The starting design was an antibody Fv set against a largely helical face of a PIN domain-containing protein from the Terrabacteria group. All structures and binding effects described here were computed, and none was measured experimentally.

Target: MPAKVVDASVLGAIVFREPRAAEAVALLQDSDLYAPELMAYELSHIAQKKSILFPSQFNAFQLALEAAMSMDIRWRDARHPAVLRLALETGLTTYDACYLYLSRLLGAELATFDERLLRAT

Starting design: VH: QVQLVQSGAEVKKPGASVKVSCKASGYTKTFILINWVRQATGQGLEWMGGMNLNSGVAGYAQKFQGRVTMTTNTAISTAYMELSSLRSEDTAVYYCVRDRRTLFGKSISFYIGPWGQGTLVTVSS VL: QSVLTQPPSASGTPGQRVTISCSGSSSNIGAFGASWYQQLPGTAPKLLIYSNNKRPSGVPDRFSGSKSGTSASLAIGGLQSEDEADYYCAAAGDSLSEGWVFGGGTRLTVL

Numbering is sequential along each chain; antibody residues are marked VH or VL, and unmarked residues belong to the target. CDR-H1 and CDR-H2 met the helix bearing Glu66, CDR-H3 reached from Ile14 to Met71, and the VL loops surrounded Arg17.

## Variant 1: VH 52, VH 103, VL 94

VH Asn52→Arg, VH Leu103→Ile and VL Asp94→Gly replaced, respectively, a hydrogen-bond partner of Glu66, a leucine against Leu33 and Met71, and an aspartate grazing Arg17. The variant came out far behind in the prediction. The arginine formed a salt bridge with Glu66, but VH Ser55 and VH Val57 lost that residue, perhaps through crowding, and the isoleucine kept only Met71.

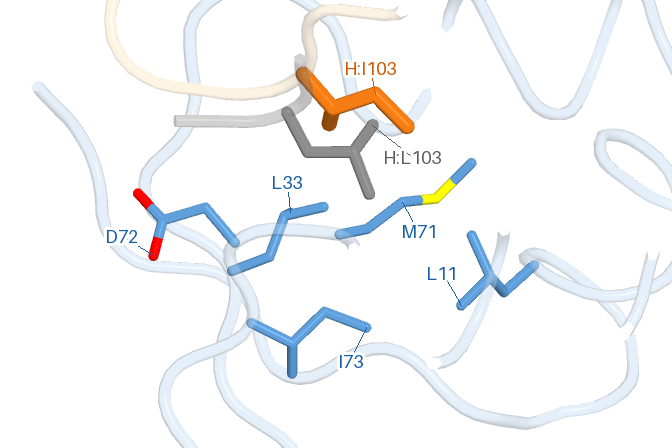
VH Leu103→Ile, with the old side chain gray, the new one orange, and target Leu33 and Met71 blue. Each close-up shows one of several predicted models, with close polar atoms joined by dashes; the discussion ignores those that don't recur across predictions.

## Variant 2: VL 96

VL Leu96→Met changed a side chain lying against Arg17, Ala60, Phe61 and Ala64. It was predicted to be neutral and was not kept. Methionine traded Ala64 for Phe16, apparently an even hydrophobic exchange.

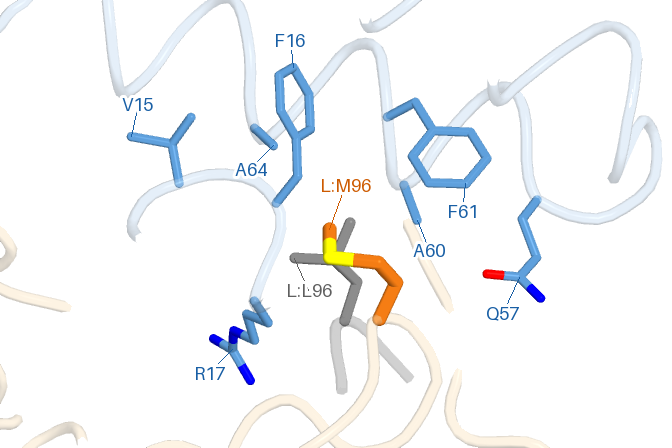
VL Leu96→Met with Phe16, Arg17, Phe61 and Ala64.

## Variant 3: VH 108

VH Ile108→Leu reshaped a contact with Val25 and Leu28. The modelled interaction got stronger, and this became the parent sequence. Leucine kept Val25 and gained a backbone hydrogen bond to Gln29, although VH Lys106 and VL Gly99 lost theirs. Moving the branch away from the backbone may have let the loop settle better.

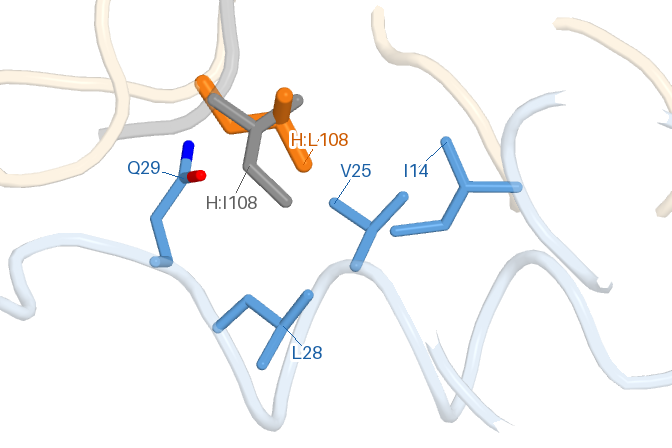
VH Ile108→Leu with Val25, Leu28 and Gln29.

## Variant 4: VH 107, VL 31

VH Ser107→Glu altered a residue skimming Gln29 and Asp30, and VL Ala31→Leu one resting on Ala22. The calculation strongly disfavored the pair. Glutamate found no stable partner, leucine shifted to Ala21, and VL Ser95 lost its bond to Arg17. Repulsion from Asp30 or excess bulk against the helix could have been responsible.

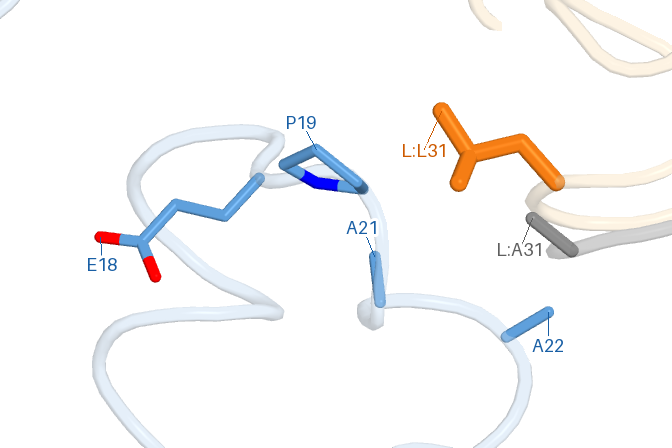
VL Ala31→Leu with Ala21 and Ala22.

## Variant 5: VL 93

VL Gly93→Ser added a side chain where the backbone hydrogen-bonded to Arg17. The predicted effect was strongly negative. That bond survived, but VL Ser95 lost its own and VL Ala31 left Ala22. The loop probably depended on glycine's small size or conformational freedom.

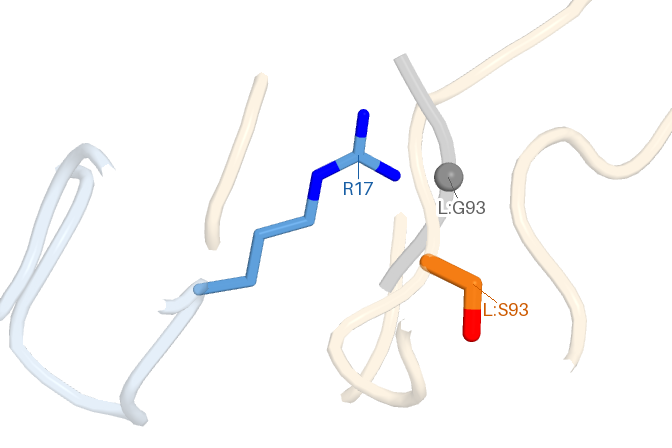
VL Gly93→Ser beside Arg17.

## Variant 6: VH 101, VL 32, VL 94

VH Arg101→Ser removed a positive charge near Arg17, VL Phe32→Tyr modified a ring against Arg17, Ala21 and Val25, and VL Asp94→Ser changed a marginal Arg17 contact. Together they came out ahead in the prediction and entered the parent sequence. Tyrosine kept the packing and hydrogen-bonded to the Ile14 backbone, neither serine engaged much, and VL Gly99 regained Arg17. Relief of repulsion and the added bonds were both plausible causes.

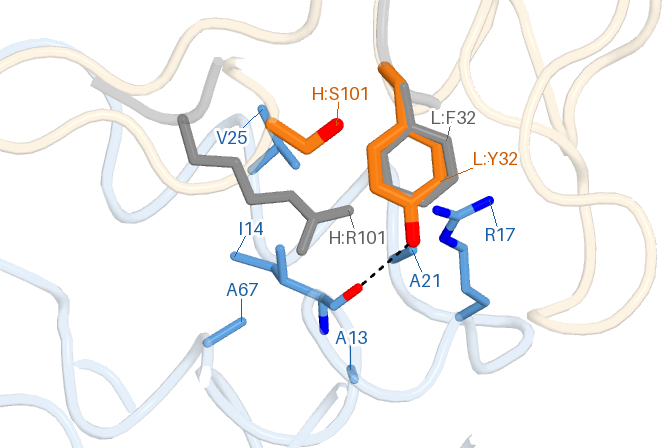
VL Phe32→Tyr and VH Arg101→Ser with Ile14, Arg17 and Val25.

## Variant 7: VH 106, VL 99

VH Lys106→Glu reversed a charge lying against Met1 and near Arg74, while VL Gly99→Ser altered a backbone partner of Arg17. The modelled interaction hardly changed, and the parent sequence stood. Glutamate only brushed Met1, so lost packing may have offset reduced repulsion. The new serine still bonded to Arg17, though VL Ser95 no longer did.

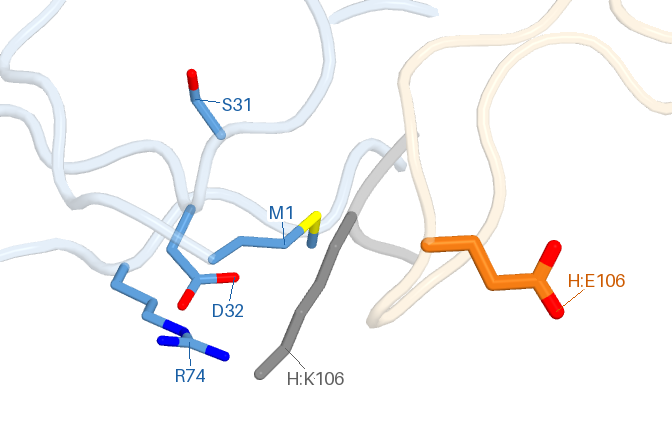
VH Lys106→Glu with Met1 and Arg74.

## Variant 8: VH 104, VL 93

VH Phe104→His replaced a ring grazing Asp72, and VL Gly93→Glu a glycine bonded to Arg17. The combination was predicted to be deleterious. Histidine made no lasting contact; glutamate kept the backbone bond, but VL Ser95 lost its own and VL Leu96 left Ala64. A side chain at VL 93 again seemed to disturb the loop.

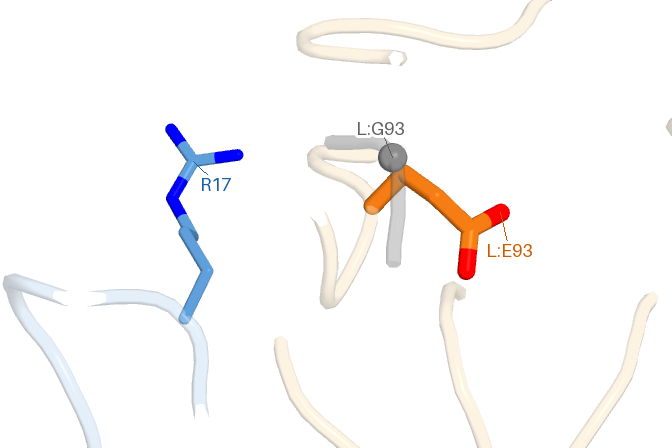
VL Gly93→Glu beside Arg17.

## Variant 9: VH 104, VH 108, VL 94

VH Leu108→Asn replaced a residue contacting Val25, Leu28 and Gln29, while VH Phe104→Leu and VL Ser94→Tyr changed glancing contacts with Asp72 and Arg17, respectively. The modelled interaction got much weaker. Asparagine bonded to the Val25 backbone and lay against Gln29; the other two gained nothing. Putting an amide on a hydrophobic patch was the likeliest cost.

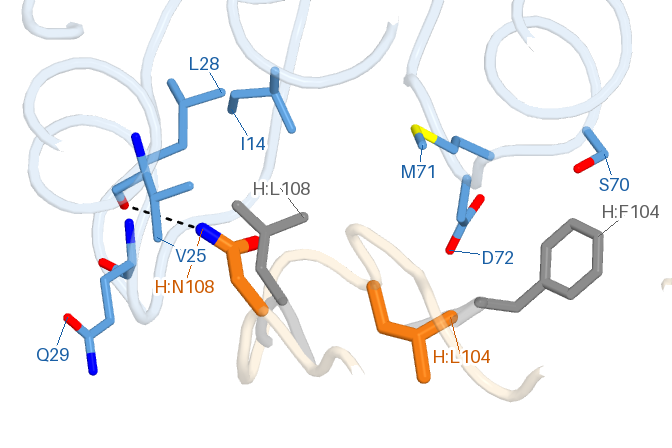
VH Leu108→Asn and VH Phe104→Leu with Val25, Leu28, Gln29 and Asp72.

## Variant 10: VH 106

VH Lys106→Leu removed the charge beside Met1 and Arg74. It came out level in the prediction and was dropped. Leucine only skirted Met1, Ser31, Asp32 and Arg74, suggesting that this side chain mattered little.

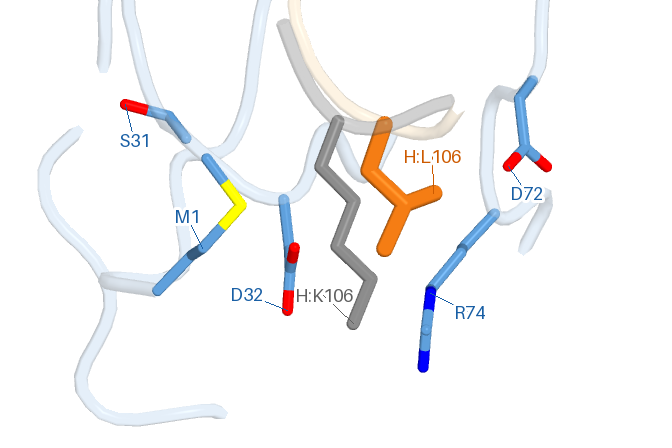
VH Lys106→Leu with Met1, Asp32 and Arg74.

## Variant 11: VH 103, VL 92

VH Leu103→Tyr replaced a leucine that by now lacked a persistent contact, and VL Ala92→Leu an alanine scarcely reaching Arg17. The calculation favored the pair, and both were carried forward. Tyrosine lay against Leu33, Met71, Asp72 and Ile73, hydrogen-bonded to the Ser31 and Leu33 backbones, and paired its main chain with that of Asp72. The new leucine pressed against Arg17. Anchoring CDR-H3 looked like the larger gain, but neither substitution was tested alone.

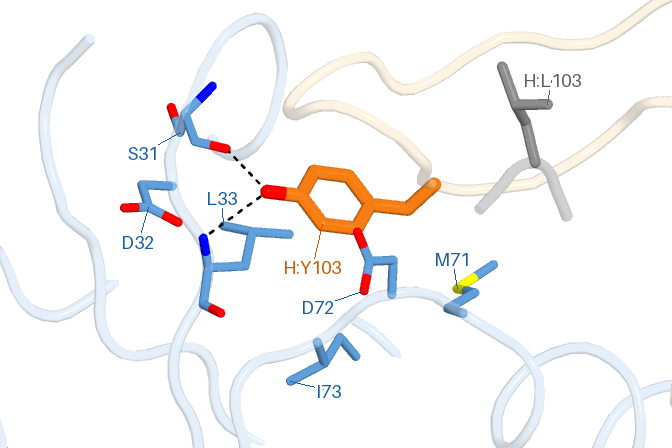
VH Leu103→Tyr with Ser31, Leu33 and Asp72, the old binder superimposed on the new pose.

## Variant 12: VH 107, VL 95

VH Ser107→Arg lengthened a residue at the edge of Gln29 and Asp30, and VL Ser95→Thr changed a backbone partner of Arg17. The predicted effect was neutral, so neither was retained. Threonine preserved the bond, and arginine formed a salt bridge with Asp30, perhaps too exposed to add much.

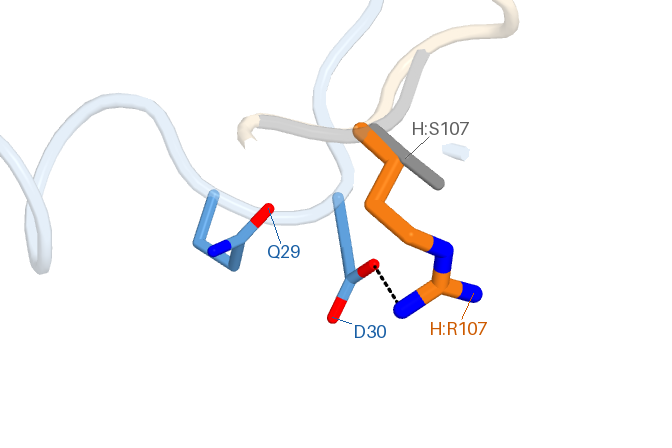
VH Ser107→Arg with Gln29 and Asp30.

## Variant 13: VH 103, VH 108, VL 32

VH Tyr103→Phe removed the hydroxyl bonded to Ser31 and Leu33, VL Tyr32→Phe the one bonded to Ile14, and VH Leu108→Gly the side chain on Val25. The variant fell behind in the prediction. Both VH positions disengaged, while VL Phe32 kept most of its packing. CDR-H3 had probably lost its anchors, and new contacts elsewhere, including a salt bridge from VL Lys54 to Asp30, did not compensate.

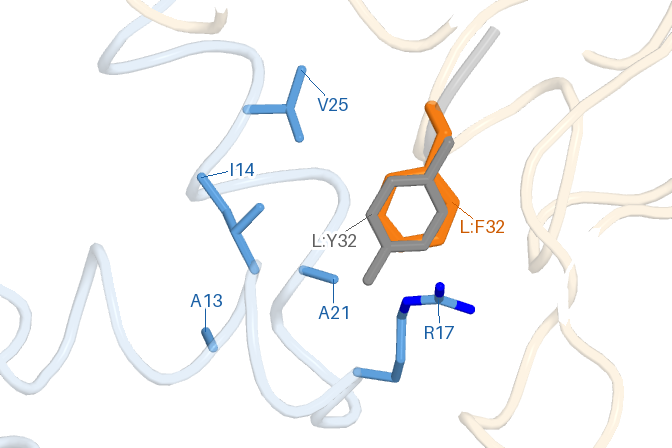
VL Tyr32→Phe with Ile14, Arg17 and Val25.

## Variant 14: VL 54, VL 92

VL Lys54→Asn changed a faint contact with Asp30, and VL Leu92→Asp a side chain against Arg17. The predicted effect was negative. Asparagine made no regular contact, and although aspartate formed a salt bridge with Arg17, VL Ser95 lost its bond and CDR-H3 loosened at Ser31 and Ile73. Desolvating the carboxylate may have cost more than the pairing returned.

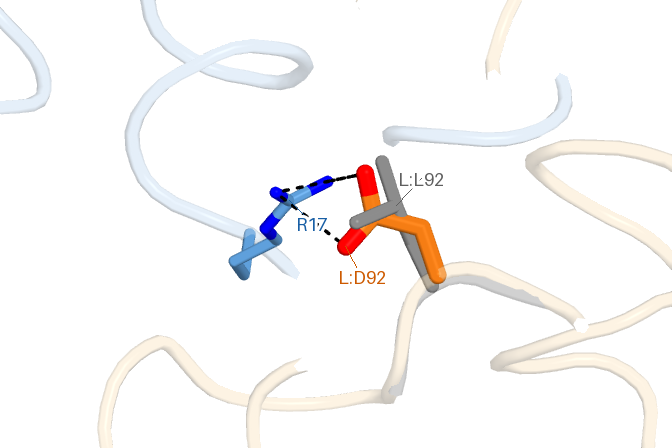
VL Leu92→Asp beside Arg17.

## Variant 15: VH 52, VH 104, VL 32

VH Asn52→Asp and VL Tyr32→Phe altered the hydrogen-bond partners of Glu66 and Ile14, and VH Phe104→Met a ring now resting on Asp72. The calculation disfavored this set. Phenylalanine lost Ile14, methionine hardly reached Asp72, and aspartate sat close to Glu66, making charge repulsion the leading suspect.

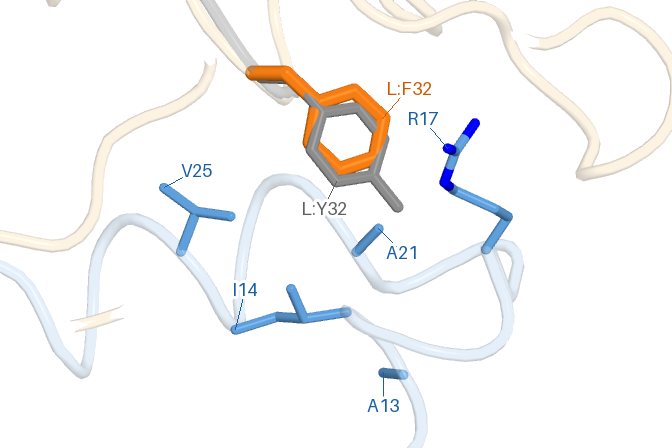
VL Tyr32→Phe with Ile14, Ala21 and Val25.

## Variant 16: VH 31, VL 32

VH Phe31→Pro replaced a ring spanning Glu66, Ala67 and Ser70, while VL Tyr32→Phe again removed the hydroxyl bonded to Ile14. The pair was predicted to be neutral, leaving the parent sequence unchanged. Proline kept only Ser70, phenylalanine lost Ile14, and other contacts lapsed, though VH Ala58 gained a backbone bond to Asn59. The contacts did not readily explain this tolerance, which suggested that the hydroxyl was dispensable.

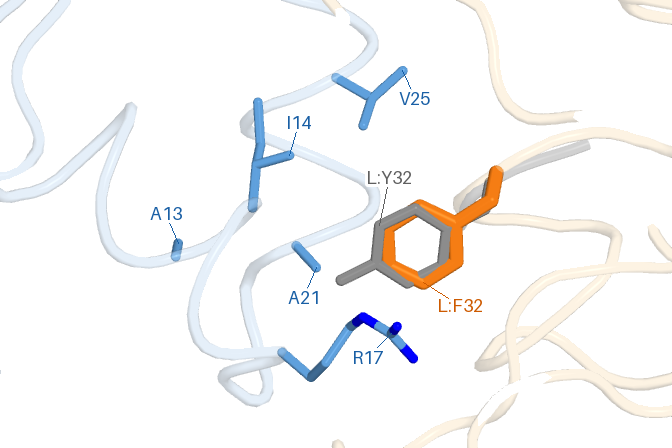
VL Tyr32→Phe with Ile14, Arg17 and Ala21.

## The final design

The best design was variant 11, far ahead of the start in the prediction. It carried VH Arg101→Ser, VH Leu103→Tyr, VH Ile108→Leu, VL Phe32→Tyr, VL Ala92→Leu and VL Asp94→Ser, and its interface was modelled with confidence.

Final design: VH: QVQLVQSGAEVKKPGASVKVSCKASGYTKTFILINWVRQATGQGLEWMGGMNLNSGVAGYAQKFQGRVTMTTNTAISTAYMELSSLRSEDTAVYYCVRDRSTYFGKSLSFYIGPWGQGTLVTVSS VL: QSVLTQPPSASGTPGQRVTISCSGSSSNIGAYGASWYQQLPGTAPKLLIYSNNKRPSGVPDRFSGSKSGTSASLAIGGLQSEDEADYYCAALGSSLSEGWVFGGGTRLTVL

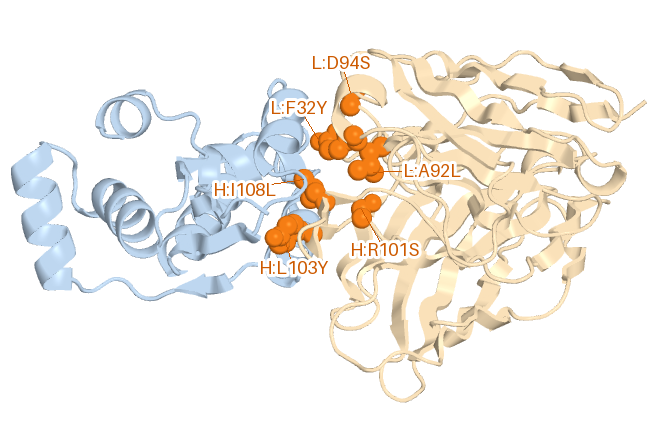
The final complex, target pale blue and binder pale orange, with substituted side chains as orange spheres.

The predictions favored a binder that held Arg17 through the CDR-L3 backbone, with glycine at VL 93, leucine at VL 92 and an aromatic ring at VL 32. They favored anchoring CDR-H3 with tyrosine at VH 103 and leucine at VH 108, and meeting Glu66 with a neutral hydrogen-bond donor at VH 52. VH 106 and VL 96 tolerated the substitutions tried.

The features to avoid, mostly inferred from combined substitutions, were a side chain at VL 93, bulk at VL 31, a polar or absent side chain at VH 108, and like charges near Arg17, Asp30 or Glu66. No variant that added a salt bridge came out ahead in the prediction.